Q: The target is a bacterial PTS EIIA type-2 domain-containing protein.

Target sequence: MKIIDYLKEERIVLSLKSHTKIEAIKELATLLKDAEEITNFDVFLQDVYERENLGSTGIGNGVAIPHARSEAVKDFVIAFGRSVEGVDFNSLDGQPVKLIFLMGTHREKKLNSYLEILAHLTRLLKQQFFREALLKAPTPSAIIEEFKKIEG

Starting binder sequence: NEHIDNADRLLKQFAAAARTPQDKQRARELKAKLKKIKSTPMSDERREALLEFVMFILIVLLILVAERASQ

Modelled complex:
């Protein structure tokens, strides 16, 4: 599975207005509100909050991956947000988050397939050159191009 | 139970790879958390959610350990 097959320009925001984790998750989820894949926006958003409440998805190096397996998602959705000032996510390394990927999958998706998506995105984002490229990208289409280059 | 088996496998892998005091402490904490999840009465749905959280953290930690080894 390639992230680039699901990431759309209208689901990318390069300057998040939110200053808190809860607000940032909602701002990103709102980009997906009218997505065909989202059958119930309020349920999806609540499922993401409930997952984040179990423990932070801030994986370090300024990256967070808030996510949920939700009955309100038909297949797979992803949104990307960049924060200029950073958002506190209680990350593994204690750093504020500037790159936030919100993901949703169908609740009945096989566990190993779901975990493979998370692992794949995590491996991409642990690469410093890729994070730097995402931080510097001037447009949503430039974000898309960076994913095309690294996923090949 | 597939969730329990995957969590146990990932914990074993992380514990074997943990080299720093911080990572060894994280392995102990996650081991204790997994034991509590297995032994505490709760709904199947809640247990699955907690196991998925543990598996997510273990996957991230394994990737971090590999990244530090390559630096």
């Amino acid at each position: 599975m390639k992230i680039i097959d699901y990431l759309k320009e209208e689901r990318i925001v390069l300057s998040l207005k939110s200053h808190t984790k809860i607000e940032a998750i909602k701002e990103l989820a709102t980009l997906l509100k009218d997505a065909e894949e989202i059958t119930n926006f309020d349920v999806f958003l609540q499922d993401v909050y409930e997952r984040e409440n179990l423990g932070s998805t801030g994986i370090g190096n300024g990256v967070a991956i808030p996510h949920a397996r939700s009955e309100a998602v038909k297949d797979f959705v992803i949104a990307f947000g960049r924060s200029v000032e950073g958002v506190d996510f209680n990350s593994l390394d204690g750093q504020p988050v500037k790159l936030i990927f919100l993901m949703g999958t169908h609740r009945e998706k096989k566990l190993n397939s779901y975990l493979e998506i998370l692992a794949h995105l995590t491996r991409l984002l642990k690469q410093q050159f890729f994070r730097e490229a995402l931080l510097k990208a001037p447009t949503p289409s430039a974000i898309i191009e960076e994913f095309k280059k690294i996923e090949g | 139970n597939e969730h329990i088996d995957n969590a146990d496998r990932l914990l074993k892998q992380f514990a074997a790879a943990a080299r720093t005091p911080q990572d060894k402490q994280r392995a102990r904490e996650l081991k204790a958390k997994l034991k509590k999840i297995k032994s505490t009465p709760m709904s199947d749905e809640r247990r699955e959610a907690l196991l998925e959280f543990v598996m997510f953290i273990l996957i991230v930690l394994l990737i971090l350990v590999a990244e530090r080894a390559s630096q």

A: All structures and changes in binding described here are computed predictions, with no measurement to confirm them.

Q: Binder Val60, in helix 3, rests against target Ile59. What does Val60Leu do?

A: It is predicted to diminish binding sharply. Leucine keeps that contact and also reaches target Leu92, so the contacts alone do not explain the loss. The longer side chain may fit poorly against these loops.

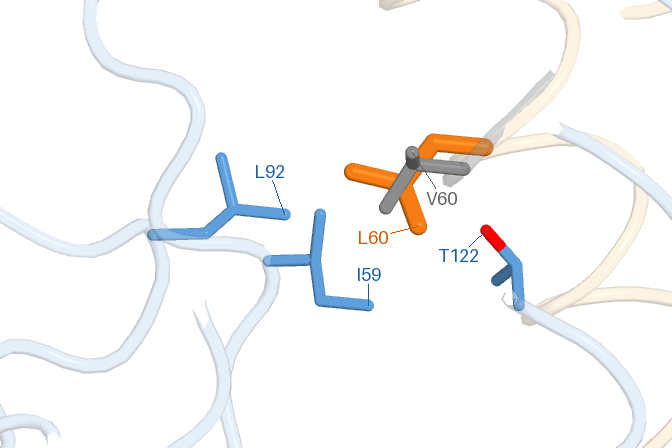
Val60Leu is shown near target Ile59, Leu92 and Thr122, with the old side chain gray, the new one orange and target residues blue. These views use one predicted model apiece and draw its polar contacts as dashes; the description keeps to bonds found in a majority of the models.

Q: Also in helix 3, binder Glu52 forms a salt bridge with target Arg69 and touches Leu111. How does Glu52Trp fare?

A: The modelled interaction gets much weaker, and the mutant cannot be placed reliably on the target. The indole ring is probably too bulky for this site.

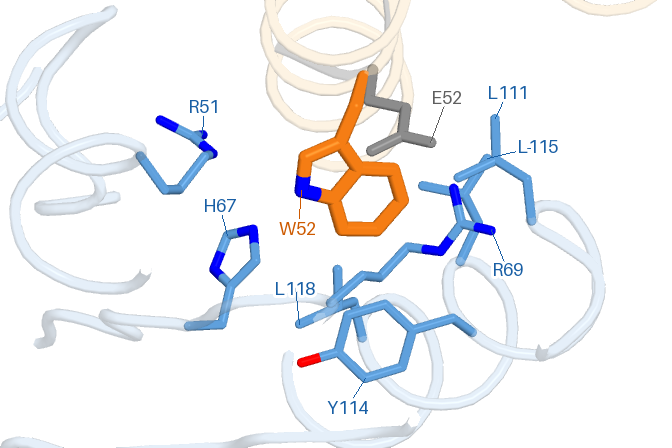
Glu52Trp is shown with target residues including Arg69, Leu111 and Tyr114.

Q: Binder Phe56, midway along helix 3, contacts target Thr57, Ile59, His67 and Leu118. What about Phe56Val?

A: That is computed to be highly unfavorable. Valine touches target Leu118 and Ala119, the binder shifts, and its Phe53 leaves target Leu54 and Gly55. A small branched group apparently cannot fill the ring's place.

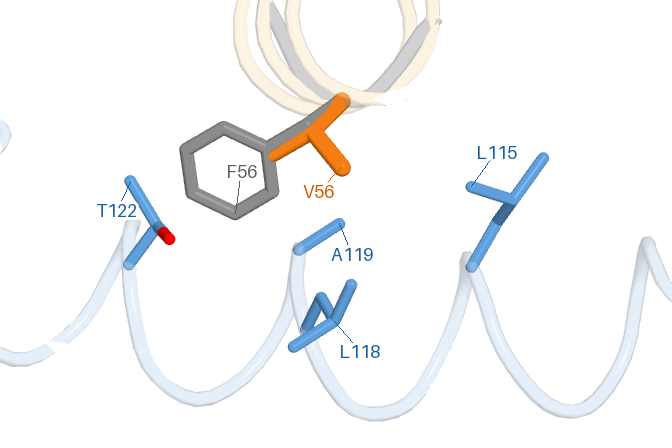
Phe56Val is shown near target Leu118 and Ala119, with the old binder overlaid on the new pose.

Q: In helix 1, binder Asn6 hydrogen-bonds to target Asn112. What happens with Asn6Lys?

A: This mutation is predicted to boost binding, and the mutant becomes the parent sequence. Lysine lies against target Leu111 and Leu115, while binder Glu2 gains a contact with Leu111 and Glu52 loses one. The longer side chain may cover this target helix better.

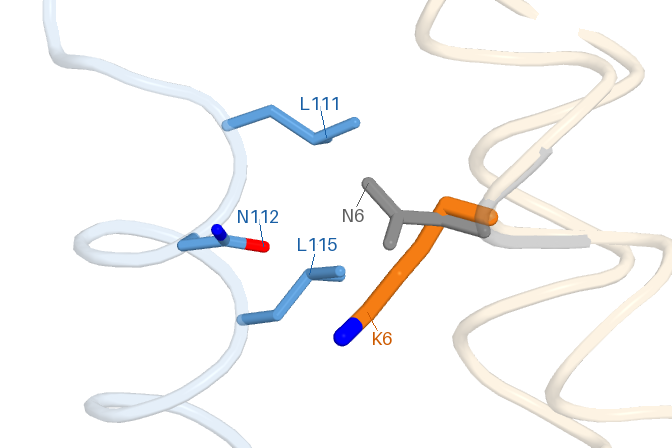
Asn6Lys is shown with target Leu111, Asn112 and Leu115.

Q: What if Phe56Asn replaces the binder's ring among target Thr57, Ile59, His67 and Leu118?

A: Predicted binding diminishes greatly, and no dependable bound arrangement emerges. A short polar amide is likely a poor substitute for a broad nonpolar surface.

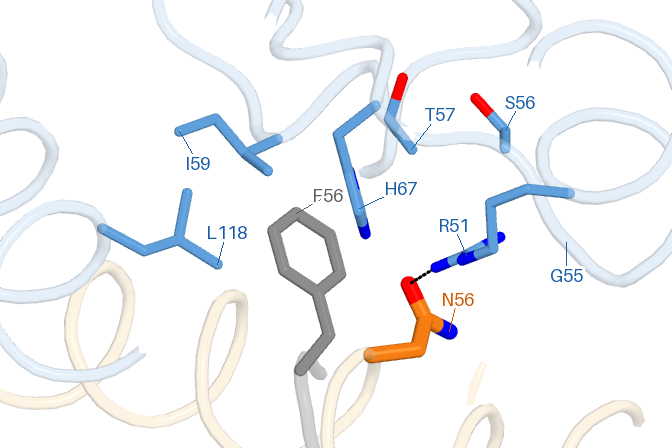
Phe56Asn is shown with target residues including Thr57, Ile59, His67 and Leu118.

Q: Binder Phe53, in helix 3, lies against target Arg51, Leu54 and Gly55. How does Phe53Ala compare?

A: The modelled interaction gets stronger, so Ala53 joins Lys6 in the parent sequence. Alanine touches only target Leu54, but binder Arg26 and Lys33 gain hydrogen bonds to the backbone of target Leu92 and Leu54, respectively. Removing the ring may let helix 2, which carries both, settle closer.

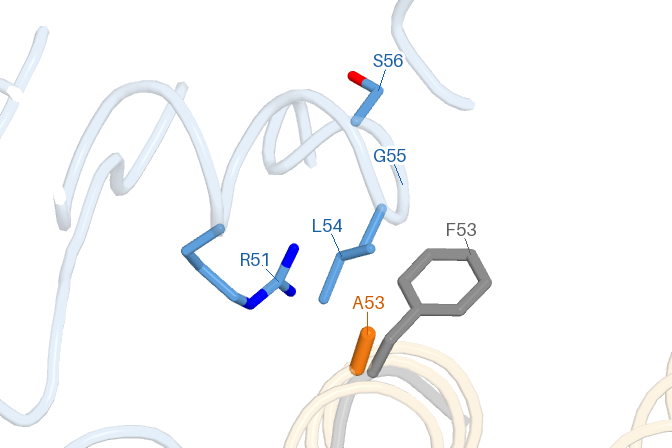
Phe53Ala is shown with target Arg51, Leu54, Gly55 and Ser56.

Q: In helix 3, binder Glu45 grazes target Arg107, and Phe56 still sits among Thr57, Ile59, His67 and Leu118. What does Glu45Leu/Phe56Lys do?

A: The pair is computed to be strongly unfavorable, leaving the binder's placement uncertain. Putting a charge in the ring's site is the likely cost, though the two mutations are not separated.

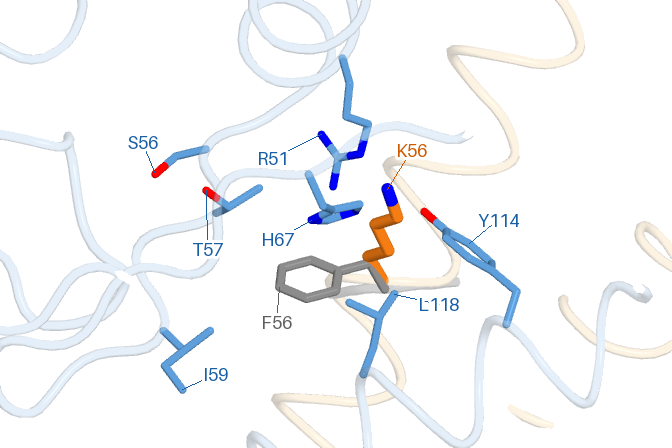
Phe56Lys is shown near target Thr57, Ile59, His67 and Leu118, with the mutant overlaid on the earlier pose.

Q: Binder Lys6 touches target Leu111 and Leu115. What is the effect of Lys6Tyr?

A: Predicted binding is about the same, and Lys6 stays. Tyrosine leans on target Asn112 instead, and binder Glu2 loses target Leu111. Two different large side chains seem able to cover this helix comparably.

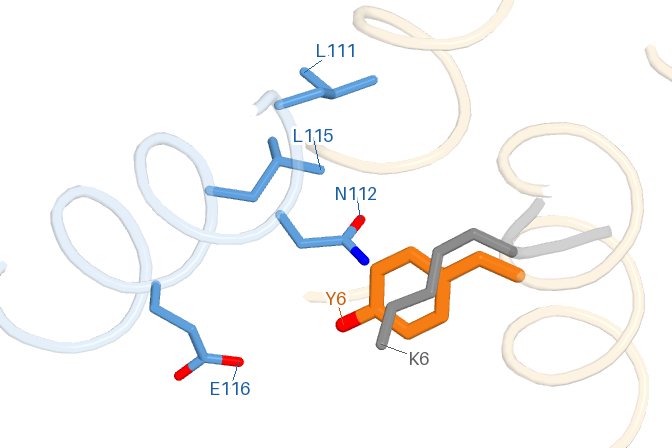
Lys6Tyr is shown with target Leu111, Asn112, Leu115 and Glu116.

Q: In the current parent, binder Glu52 contacts target Leu111 and pairs with Arg69. What about Glu52Thr?

A: It is computed to be roughly neutral and is not kept. Threonine gives up the salt bridge and touches target Tyr114. The charge therefore looks dispensable, which suggests that tryptophan's problem is size.

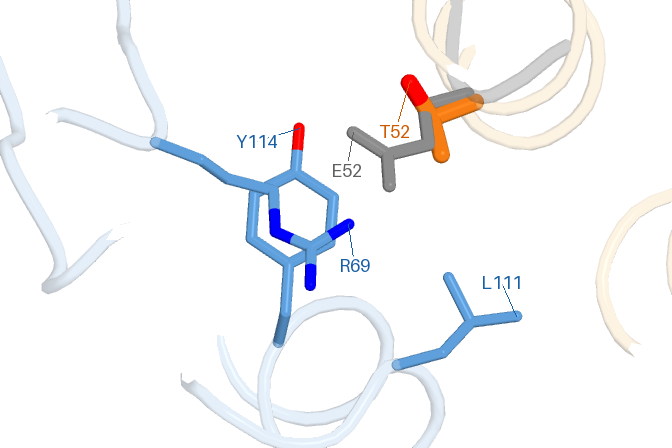
Glu52Thr is shown with target Arg69, Leu111 and Tyr114.

Q: The binder's own Ile59, in helix 3, meets target Leu115 and Ala119. How does Ile59Phe fare?

A: The modelled interaction gets weaker. Phenylalanine retains only the Leu115 contact, perhaps because a rigid ring fits awkwardly so close to the target helix.

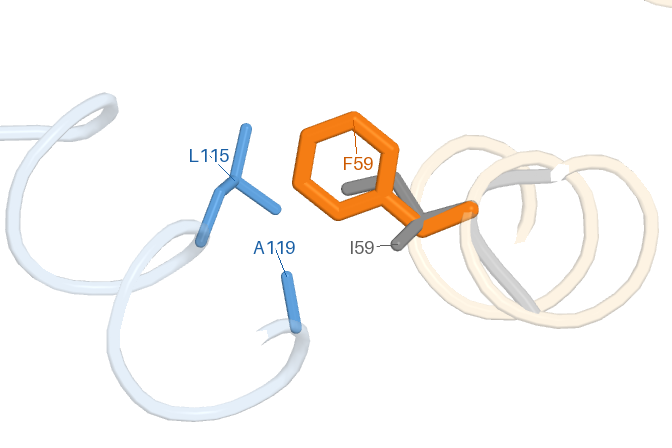
Ile59Phe is shown with target Leu115 and Ala119.

Q: Ile59Glu/Leu64Gln changes that same residue along with binder Leu64, which brushes target Leu92 from helix 3. What follows?

A: Computed binding hardly changes, and the parent sequence stands. Glu59 has no stable target contact, and Gln64 only skims target Ile59 and Leu92. Binder Glu52 gains a salt bridge to target Arg51 and a hydrogen bond to His67, which may offset contacts lost here and in helix 1.

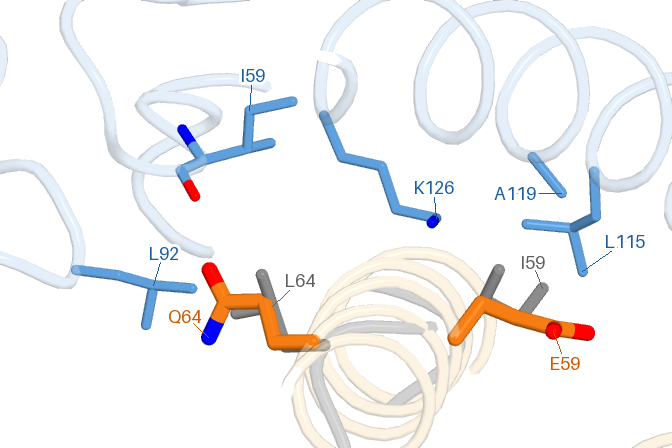
Ile59Glu/Leu64Gln is shown with target Ile59, Leu92, Leu115, Ala119 and Lys126.

Q: Binder Ala53 touches target Leu54. What does Ala53Asp do?

A: The modelled interaction holds about level, so alanine remains. Aspartate keeps Leu54 and adds a salt bridge to target Arg51, but binder Lys33 and Leu50 lose their contacts with Leu54. The gain and losses may cancel.

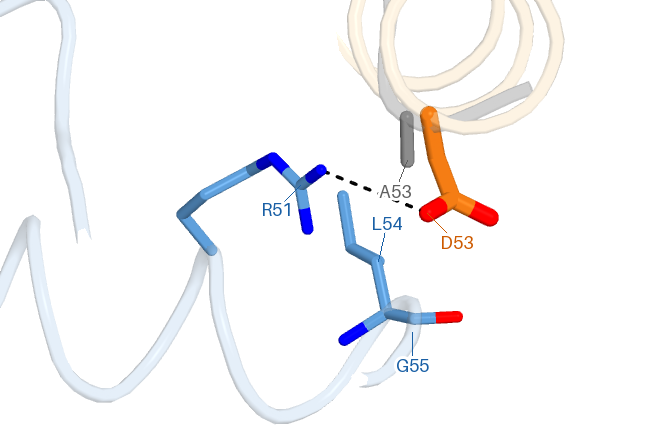
Ala53Asp is shown with target Arg51, Leu54 and Gly55.

Q: Binder Arg46, early in helix 3, just reaches target Leu54, which Ala53 also contacts. How does Arg46Trp/Ala53Tyr compare?

A: Together they are predicted to diminish binding. Both rings touch target Leu54, and tyrosine adds Arg51 and Gly55, but binder Lys33 loses its hydrogen bond and helix 1 contacts rearrange. A large ring at 53 may again hold helix 2 away, although Trp46 could contribute.

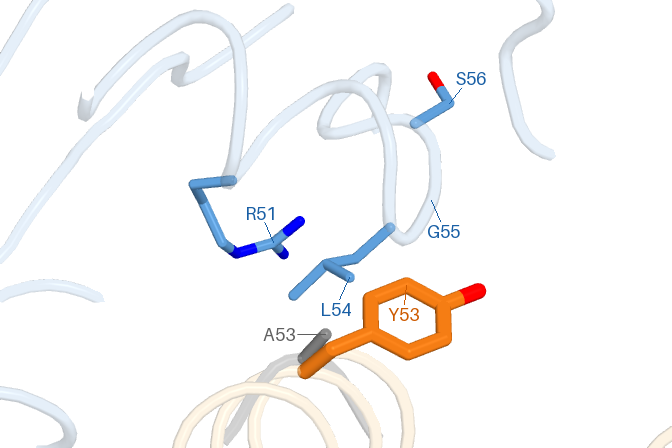
Ala53Tyr is shown with target Arg51, Leu54, Gly55 and Ser56.

Q: Near the end of helix 3, binder Leu64 brushes target Leu92, and binder Glu67 lies against target Lys126. What about Leu64Gly/Glu67Tyr?

A: The combination is computed to be favorable, and both mutations enter the parent sequence. Tyrosine contacts target Lys126 and Gln127, while glycine scarcely reaches Lys126. Broader coverage by the ring may outweigh the contacts that binder Lys33 and Ala53 lose with target Leu54, but neither mutation can be credited alone.

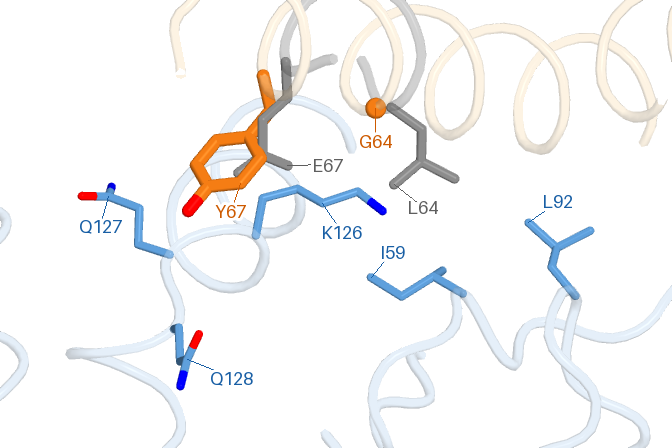
Leu64Gly/Glu67Tyr is shown with target Ile59, Leu92, Lys126, Gln127 and Gln128.

Q: Binder Ala53 now only grazes target Arg51 and Leu54. What happens with Ala53His?

A: Predicted binding is essentially unchanged, and Ala53 is retained. Histidine hydrogen-bonds to target Arg51 and touches Gly55. These gains may just repay the cost of accommodating its modest ring.

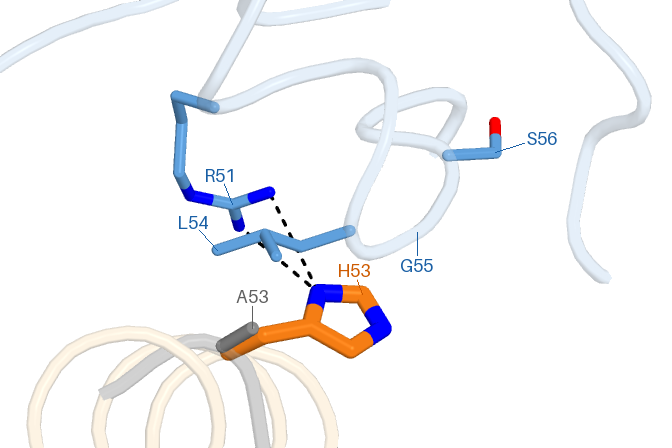
Ala53His is shown with target Arg51, Leu54, Gly55 and Ser56.

Q: Binder Phe56 still contacts target Thr57, Ile59, His67 and Leu118. What does Phe56Asp do?

A: The modelled interaction gets far weaker. Aspartate forms a salt bridge with target Arg51 and a hydrogen bond with His67, but the binder shifts, and its Glu2, His3 and Lys6 all leave target Leu111. The polar bonds apparently cannot replace the ring's fit.

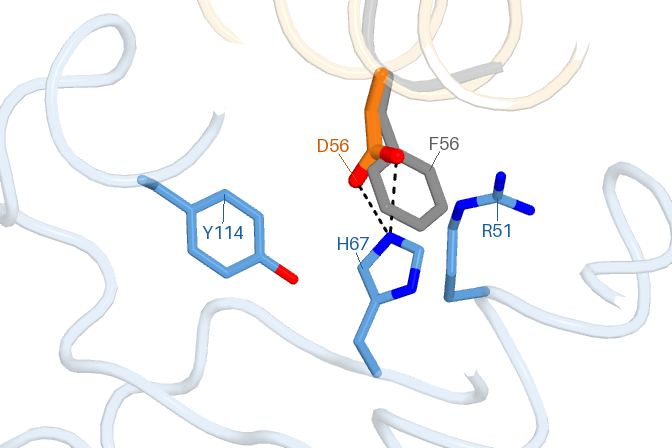
Phe56Asp is shown near target Arg51, His67 and Tyr114, with the old binder overlaid on the new pose.

Q: Which design ranks best overall?

A: The one carrying Asn6Lys/Phe53Ala/Leu64Gly/Glu67Tyr. It is predicted to bind far better than the start, with a confidently modelled interface.

Final binder sequence: NEHIDKADRLLKQFAAAARTPQDKQRARELKAKLKKIKSTPMSDERREALLEAVMFILIVLLIGVAYRASQ

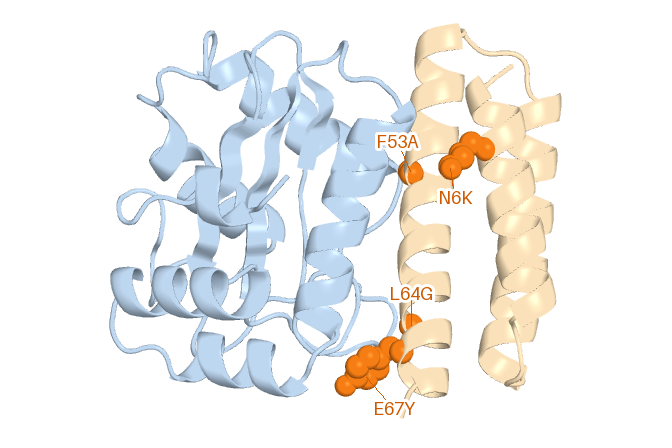
The whole final complex is shown with the target pale blue, the binder pale orange and side chains that differ from the start as orange spheres.

Q: What does this target want from a binder?

A: Above all, the predictions favor keeping binder Phe56 among target Thr57, Ile59, His67 and Leu118; every mutant with a smaller, polar or charged replacement fares far worse. Around it, binder Met55, Ile59 and Ile63 line the target helix from Leu111 to Arg123, and Val60 meets target Ile59.

At the binder's edges, they favor lysine or tyrosine at 6, Tyr67 together with Gly64, and alanine at 53, where aspartate and histidine are also tolerated. Position 52 accepts glutamate or threonine.

They disfavor extra bulk near the central ring: tryptophan at 52, phenylalanine at 53 or 59, leucine at 60, and the Trp46/Tyr53 pair. Preserving that central fit appears to matter more than adding contacts or salt bridges.